The target is the RNA-binding protein KhpA from Actinomycetota.

Target sequence: MLSAALEHVVKGIVDEPDEVRIDESTGPRGDVLEVHVAEGDRGRVIGRGGRTAKALRTVVSALANGRRVRVDVADD

Starting nanobody: QLQLVESGGGLVQAGGSMRLSCAASRNIDDYVVGWHRQAPGKQRELVAKILLHYEKYADSVKGRFTISRDNTKNTVYLQMNSLKVEDTAVYYCAARDFYATAYYWGQGTQVTVSS

The predicted pose of the binder on its target:
Amino acid sequence: MLSAALEHVVKGIVDEPDEVRIDESTGPRGDVLEVHVAEGDRGRVIGRGGRTAKALRTVVSALANGRRVRVDVADD
Amino acid sequence: QLQLVESGGGLVQAGGSMRLSCAASRNIDDYVVGWHRQAPGKQRELVAKILLHYEKYADSVKGRFTISRDNTKNTVYLQMNSLKVEDTAVYYCAARDFYATAYYWGQGTQVTVSS
């Protein structure tokens, strides 16, 4: 659910929407969503000064409904 | 701000093991912490990273290297086993919180693997 919402939003930002993948990992201290995009799209997802990445994390936090969820933009 | 201090580097023979430590000046539980390395003439590359329970490794080190953390000591470790000559590099600890894009870097520690 959260991963699908995040995927939808990220696909709207990037030049290569077909390369977008969200890896979800669940654990006792919360969940991690790892965002994978084409190398040329990383800057778009992070944004100037990290503003886009921060906005994505805020949206996910709002949708998490009290669950602790961390979003990371992959740099590999 | 956040300061990172690496330790544990040095000279080791191929096949050997070494553990690197990255001590943080404050709590890093919510940080993405990673080890990067840069060999002479090469670009810096991610080796391993940890966020909460989530661990990720470069393909070249999977099964040989293990990242771990001790939040009571604000420290992240890199256990390096079955070392190869190609693992020779300066290893850097890096951290960022999940709301920021700015990375905090340590000064690096040299790892030299001799054949």
């Amino acid at each position: 659910m959260l991963s699908a919402a995040l995927e939808h939003v990220v696909k709207g930002i990037v030049d290569e929407p077909d390369e977008v993948r969200i890896d979800e990992s669940t654990g006792p201290r919360g969940d991690v969503l790892e965002v994978h995009v084409a190398e040329g799209d990383r800057g778009r997802v992070i944004g100037r000064g990290g503003r886009t990445a921060k906005a994505l994390r805020t949206v996910v936090s709002a949708l998490a409904n009290g669950r602790r969820v961390r979003v990371d933009v992959a740099d590999d | 701000q956040l300061q990172l201090v690496e330790s544990g580097g040095g000279l080791v023979q191929a096949g050997g093991s070494m553990r690197l430590s990255c001590a943080a000046s404050r709590n890093i539980d919510d940080y993405v912490v990673g080890w990067h390395r840069q060999a002479p003439g090469k670009q810096r590359e991610l080796v391993a990273k940890i966020l909460l329970h989530y661990e990720k490794y470069a393909d070249s080190v999977k099964g040989r290297f293990t990242i771990s953390r001790d939040n009571t000591k604000n420290t992240v470790y890199l256990q390096m086993n079955s070392l190869k000559v190609e693992d020779t590099a300066v290893y850097y600890c890096a951290a960022r919180d999940f709301y920021a894009t700015a990375y905090y870097w340590g000064q690096g520690t040299q790892v030299t693997v001799s054949s």

All structures and binding outcomes here are computed predictions, not measurements.

Q: What happens when the binder's CDR3 takes Phe98 to Glu and Thr101 to Gly?

A: Predicted affinity decreases. Phe98 originally rests against target Arg57 and Arg70, and Thr101 against target Ile46. The variant cannot be placed reliably, so lost packing is only a plausible cause.

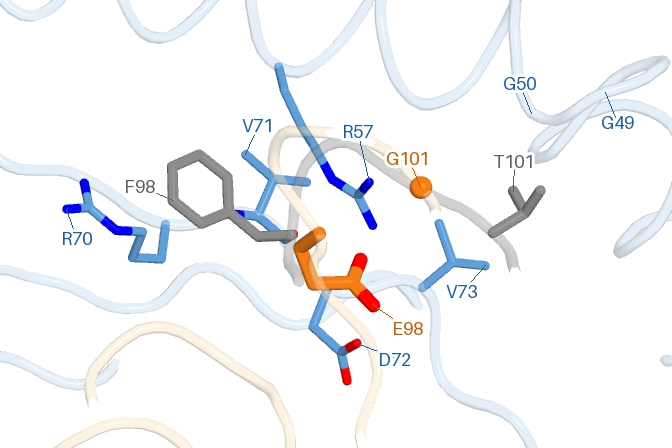
Phe98 to Glu and Thr101 to Gly, overlaid on the earlier pose near target Arg57 and Arg70, with old side chains gray, new ones orange and target residues blue. Only one of the repeated predictions is pictured each time, with dashes for its possible hydrogen bonds; some don't hold up in repeat predictions, and the text doesn't count them.

Q: How does the starting binder fare with Val32 to Tyr in CDR1 and Tyr54 to Asn in CDR2?

A: It is predicted to bind worse. Binder Val32 only grazes target Asp72, while Tyr54 covers target Val32 and Glu34. Asn offers less packing surface, though no dependable pose confirms this explanation.

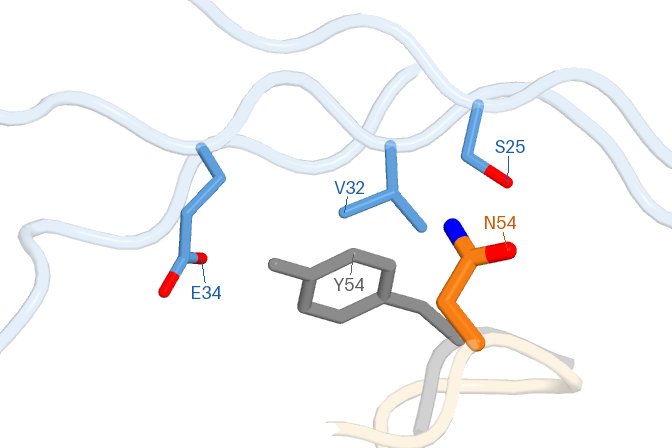
Tyr54 to Asn, overlaid on the earlier pose near target Ser25, Val32 and Glu34.

Q: What about Arg96 to Lys and Ala100 to Glu, both in CDR3?

A: Predicted binding is essentially unchanged, and the start remains the best design so far. Lys96 preserves the salt bridge to target Asp72 but sits near the like-charged target Arg42. Glu100 brushes target Arg57, whereas Ala100 has no steady partner.

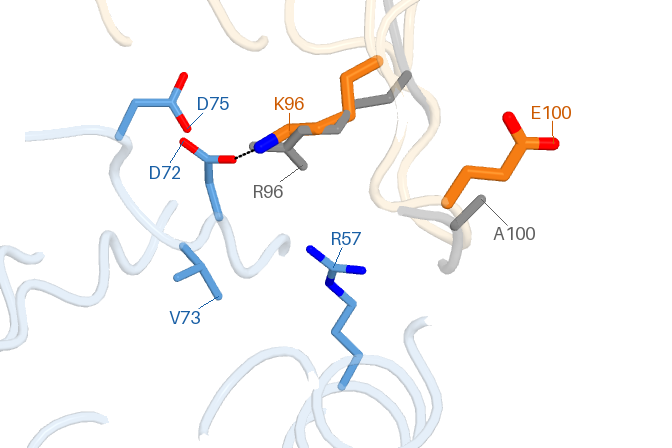
Arg96 to Lys and Ala100 to Glu, with target Arg57, Asp72 and Asp75.

Q: What follows from Asp29 to Gln in CDR1 with Tyr54 to His?

A: Computed binding goes down, and the pose is uncertain. Gln lacks the charge that pairs Asp29 with target Arg29, and His offers target Val32 and Glu34 a smaller ring. Either could be responsible.

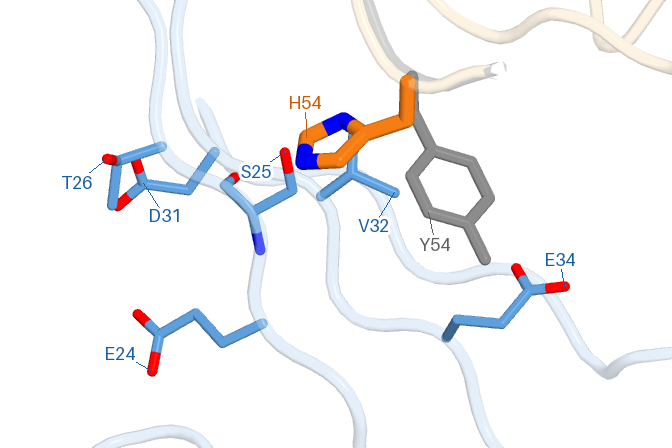
Tyr54 to His, overlaid on the earlier pose near target Ser25, Val32 and Glu34.

Q: How does CDR2 respond to Leu51 to Phe and Tyr54 to Trp?

A: Predicted binding is reduced. Both original residues lean on target Val32. Larger rings may crowd that patch, but there is no trustworthy pose to check.

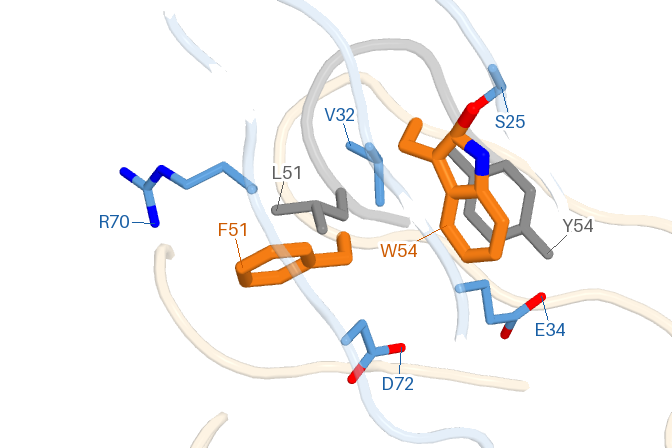
Leu51 to Phe and Tyr54 to Trp, with target Val32, Glu34 and Arg70.

Q: And Leu51 to Asp with Tyr99 to Phe in CDR3?

A: This trial gives a predicted loss, with no reliable placement. Asp would put a charge against hydrophobic target Val32, while Phe removes the hydroxyl from a ring lying along target Lys54 and Arg57. Their effects cannot be separated.

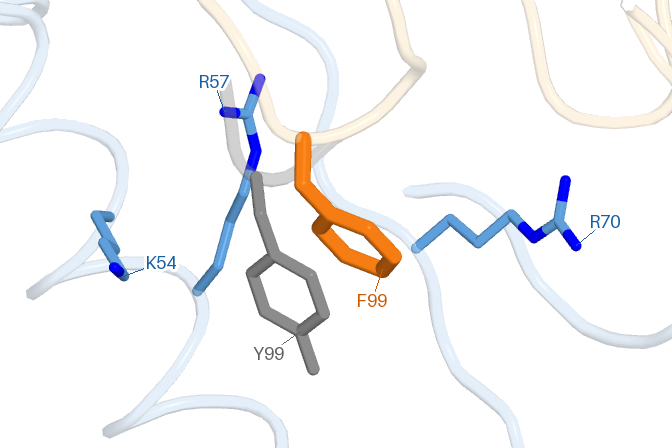
Tyr99 to Phe, with target Lys54, Arg57 and Arg70.

Q: What comes of Glu55 to Thr in CDR2 and Ala102 to Asp in CDR3?

A: Predicted affinity increases, and both substitutions carry forward. Neither position touches the target steadily, before or after. Elsewhere, Phe98 gains packing with target Lys54 and Tyr99 with target Gly50, while Phe98 leaves target Arg70 and Asp29 loses its bridge to target Arg29. These exchanges do not clearly explain the gain.

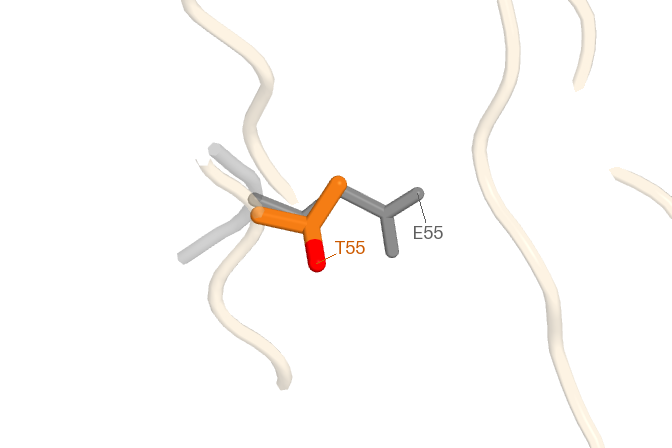
Glu55 to Thr, with no target residue close enough to draw.

Q: What is the effect of Lys56 to Arg in CDR2, together with Phe98 to Tyr and Tyr99 to Trp?

A: The variant is predicted to bind better and becomes the best design so far. In a shifted pose, position 56 trades a salt bridge with target Asp76 for one with target Asp72. Tyr98 lies against target Arg57 and Arg70 and hydrogen-bonds to the backbone of target Val71, which a Phe side chain cannot do. Position 99 moves from target Gly50 and Lys54 to target Arg57 and Ser61. No substitution earns the credit alone.

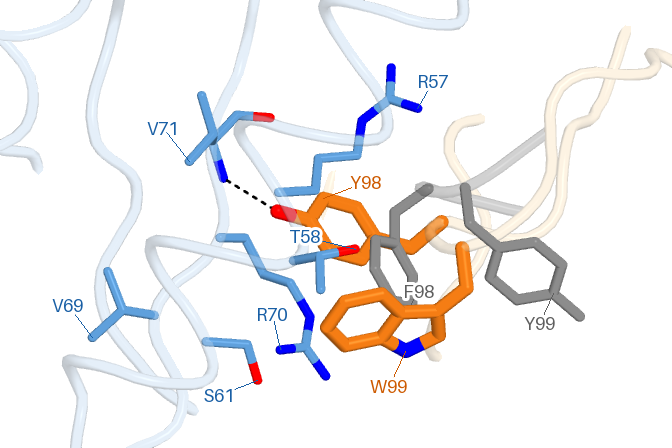
Phe98 to Tyr and Tyr99 to Trp in the new pose, with target Arg57, Ser61, Arg70 and Val71.

Q: What if Trp99 stays, with Arg56 to Lys and Tyr98 to Phe?

A: Computed binding goes down sharply. The pose shifts, Lys56 merely skims target His36 and Asp76, and Phe98 still packs but lacks the hydrogen bond to target Val71. This suggests that Arg56, Tyr98 or both matter, and that Trp99 alone is insufficient.

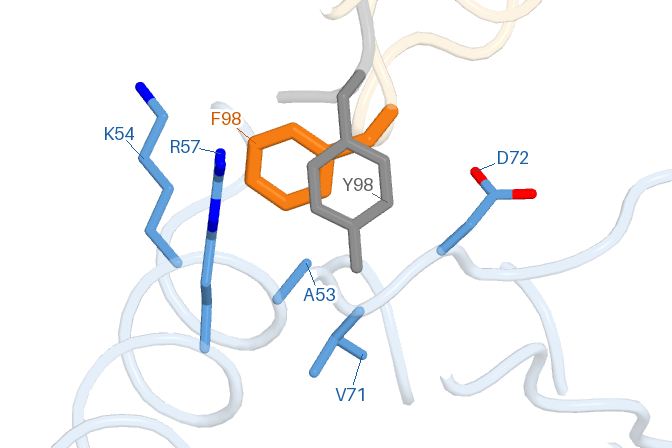
Tyr98 to Phe in the new pose, with target Lys54, Arg57 and Val71.

Q: How do Arg56 to Asn and Trp99 to Pro compare with the best design so far?

A: They bring a large predicted loss and leave the pose unresolved. Asn cannot form the salt bridge to target Asp72. Pro removes the ring resting on target Arg57 and Ser61 and may distort CDR3.

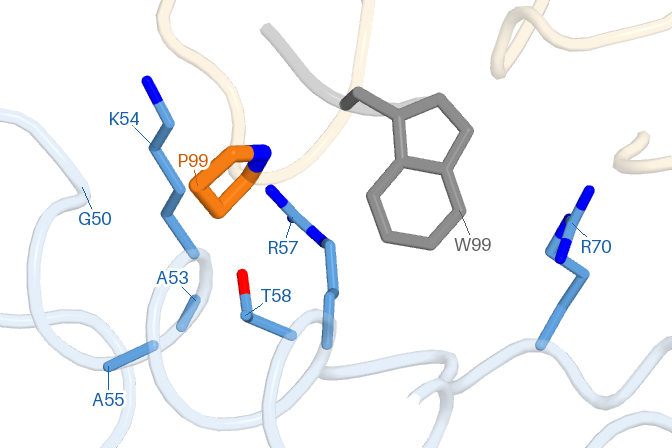
Trp99 to Pro, overlaid on the earlier pose near target Lys54, Arg57 and Thr58.

Q: What happens with Asp97 to Glu and Ala100 to Glu in CDR3?

A: Predicted binding is greatly improved, and both substitutions are kept. Neither Glu has a steady target contact, and beforehand only Ala100 grazes target Arg57. The pose shifts: Asp29 gains a backbone hydrogen bond to target Arg70, Leu52 meets target Arg29, and Lys49 leaves target Asp72 and Asp75 and pairs with target Glu34. The benefit appears indirect, perhaps through loop shape or overall charge.

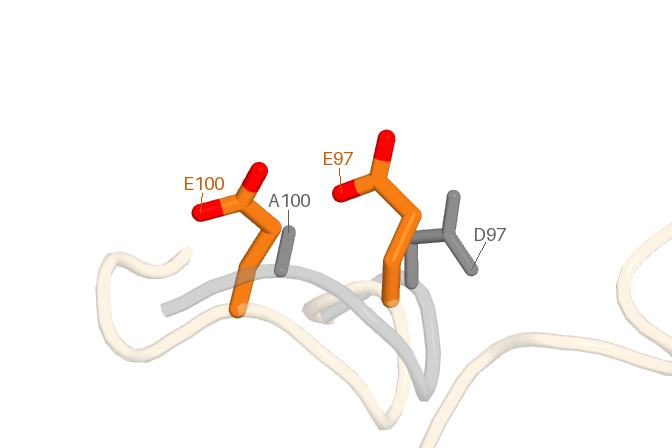
Asp97 to Glu and Ala100 to Glu in the new pose, with no target residue close enough to draw.

Q: How does this design respond to Arg56 to Lys and Tyr98 to Ile?

A: Its predicted affinity decreases. In this design Arg56 bridges target Asp23 and Asp76 and rests on target His36, whereas Lys pairs with target Glu34 instead. Ile98 keeps target Arg70 and Asp72 but loses target Arg57 and Val71. The broader, flatter originals probably span these surfaces better.

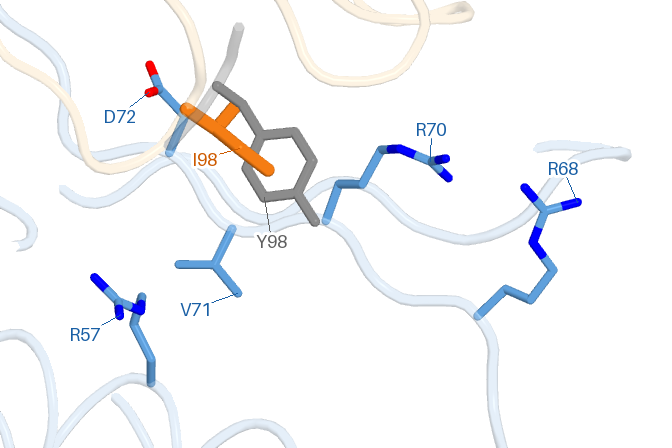
Tyr98 to Ile, with target Arg57, Arg70, Val71 and Asp72.

Q: What about Arg56 to Trp alongside Tyr98 to Ile?

A: The variant is predicted to bind far worse than the best design so far and has no convincing pose. Since the previous trial shares Ile98, the deeper loss points to Trp56, which is bulky and cannot form salt bridges with the target's acids.

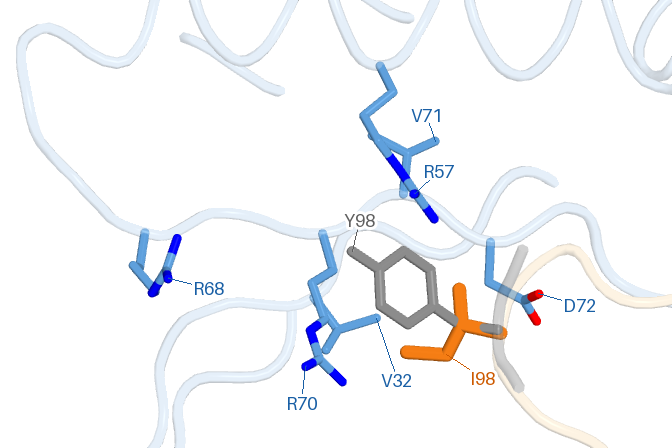
Tyr98 to Ile, with target Val32, Arg57, Arg68 and Arg70.

Q: What results from Asp29 to Gly with Tyr103 to Trp in CDR3?

A: Predicted binding is greatly reduced. Gly29 loses the salt bridge to target Arg29 and the backbone hydrogen bond to target Arg70. Tyr103 packs against and hydrogen-bonds to target Asp75, which Trp hardly reaches. Lost polar contacts at either site could explain the drop.

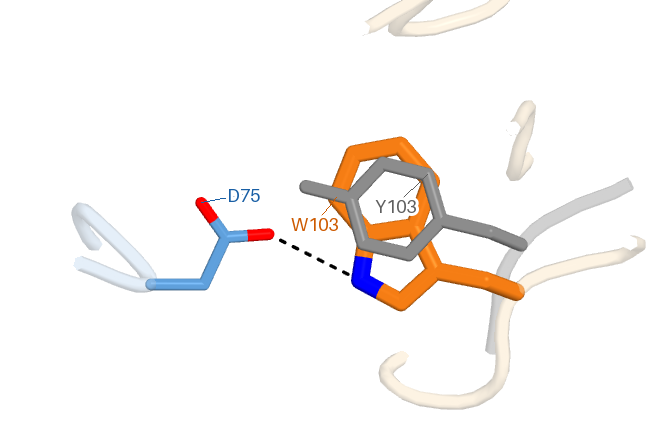
Tyr103 to Trp, with target Asp75.

Q: How do Tyr98 to Trp and Trp99 to Lys fare?

A: Computed binding goes down. Trp98 retains much of the packing but loses contact with target Asp72 and the backbone hydrogen bond to target Arg57. Position 99 only brushes target Arg57 either way, although Lys adds a positive charge that may be unwelcome there.

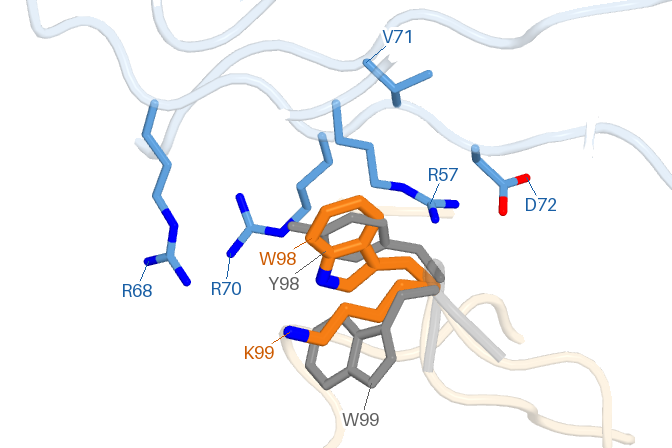
Tyr98 to Trp and Trp99 to Lys, with target Arg57, Arg70 and Asp72.

Q: What follows from Asp30 to Gln in CDR1, Tyr54 to His and Arg56 to Gln?

A: Predicted affinity decreases steeply, and the pose shifts. Asp30's salt bridges with target Arg68 and Arg70 give way to a hydrogen bond to the latter. His54 hydrogen-bonds to target Glu34 instead of target Asp23 and His36, and Gln56 replaces salt bridges with hydrogen bonds to target Glu34 and Asp72. Neutral amides may be poor stand-ins for charge pairs, though His54 could also contribute.

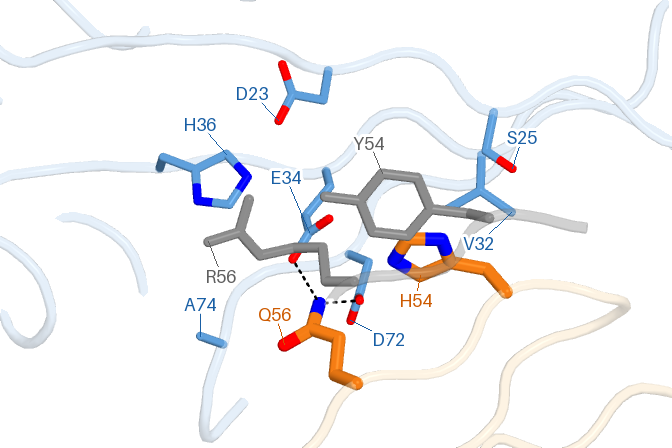
Tyr54 to His and Arg56 to Gln, with target Asp23, Glu34, His36 and Asp72.

The best design overall is predicted to bind far better than the start, with a confidently modelled interface. It carries Glu55 to Thr, Lys56 to Arg, Asp97 to Glu, Phe98 to Tyr, Tyr99 to Trp, Ala100 to Glu and Ala102 to Asp.

Final sequence: QLQLVESGGGLVQAGGSMRLSCAASRNIDDYVVGWHRQAPGKQRELVAKILLHYTRYADSVKGRFTISRDNTKNTVYLQMNSLKVEDTAVYYCAAREYWETDYYWGQGTQVTVSS

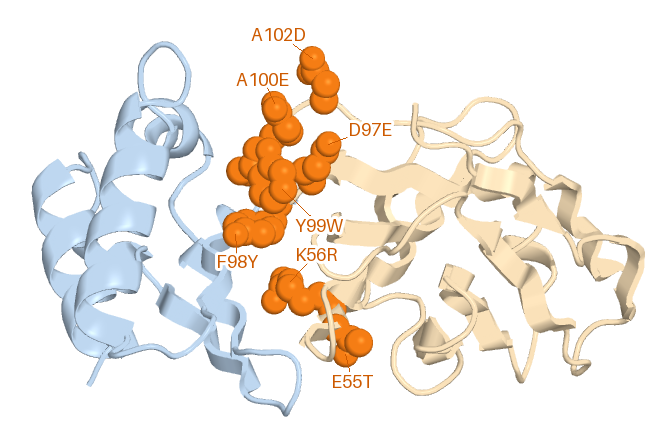
The whole final complex, with the target pale blue, the binder pale orange and side chains that differ from the start as orange spheres.

The predictions favor a binder that matches KhpA's charged patches. Acidic Asp29 and Asp30 face target Arg29, Arg68 and Arg70. Basic residues meet the acids: Lys49 at target Glu34 and Asp76, Arg56 at target Asp23 and Asp76, and Arg96 at target Asp72 and Asp75.

They also favor leucines at 51 and 52 against target Val32, and tyrosines that combine packing with hydrogen bonding: Tyr54 across target Asp23, Val32 and His36, Tyr98 against target Arg57 and Arg70, and Tyr103 at target Asp75. Acidic CDR3 residues without steady contacts accompany predicted gains, apparently indirectly.

Because substitutions come in groups, individual cautions remain inferences. The predictions disfavor neutralizing binder positions 29, 30 or 56, replacing those tyrosines with smaller residues or Trp, adding charge or bulk at 51, and placing Pro or Lys at 99.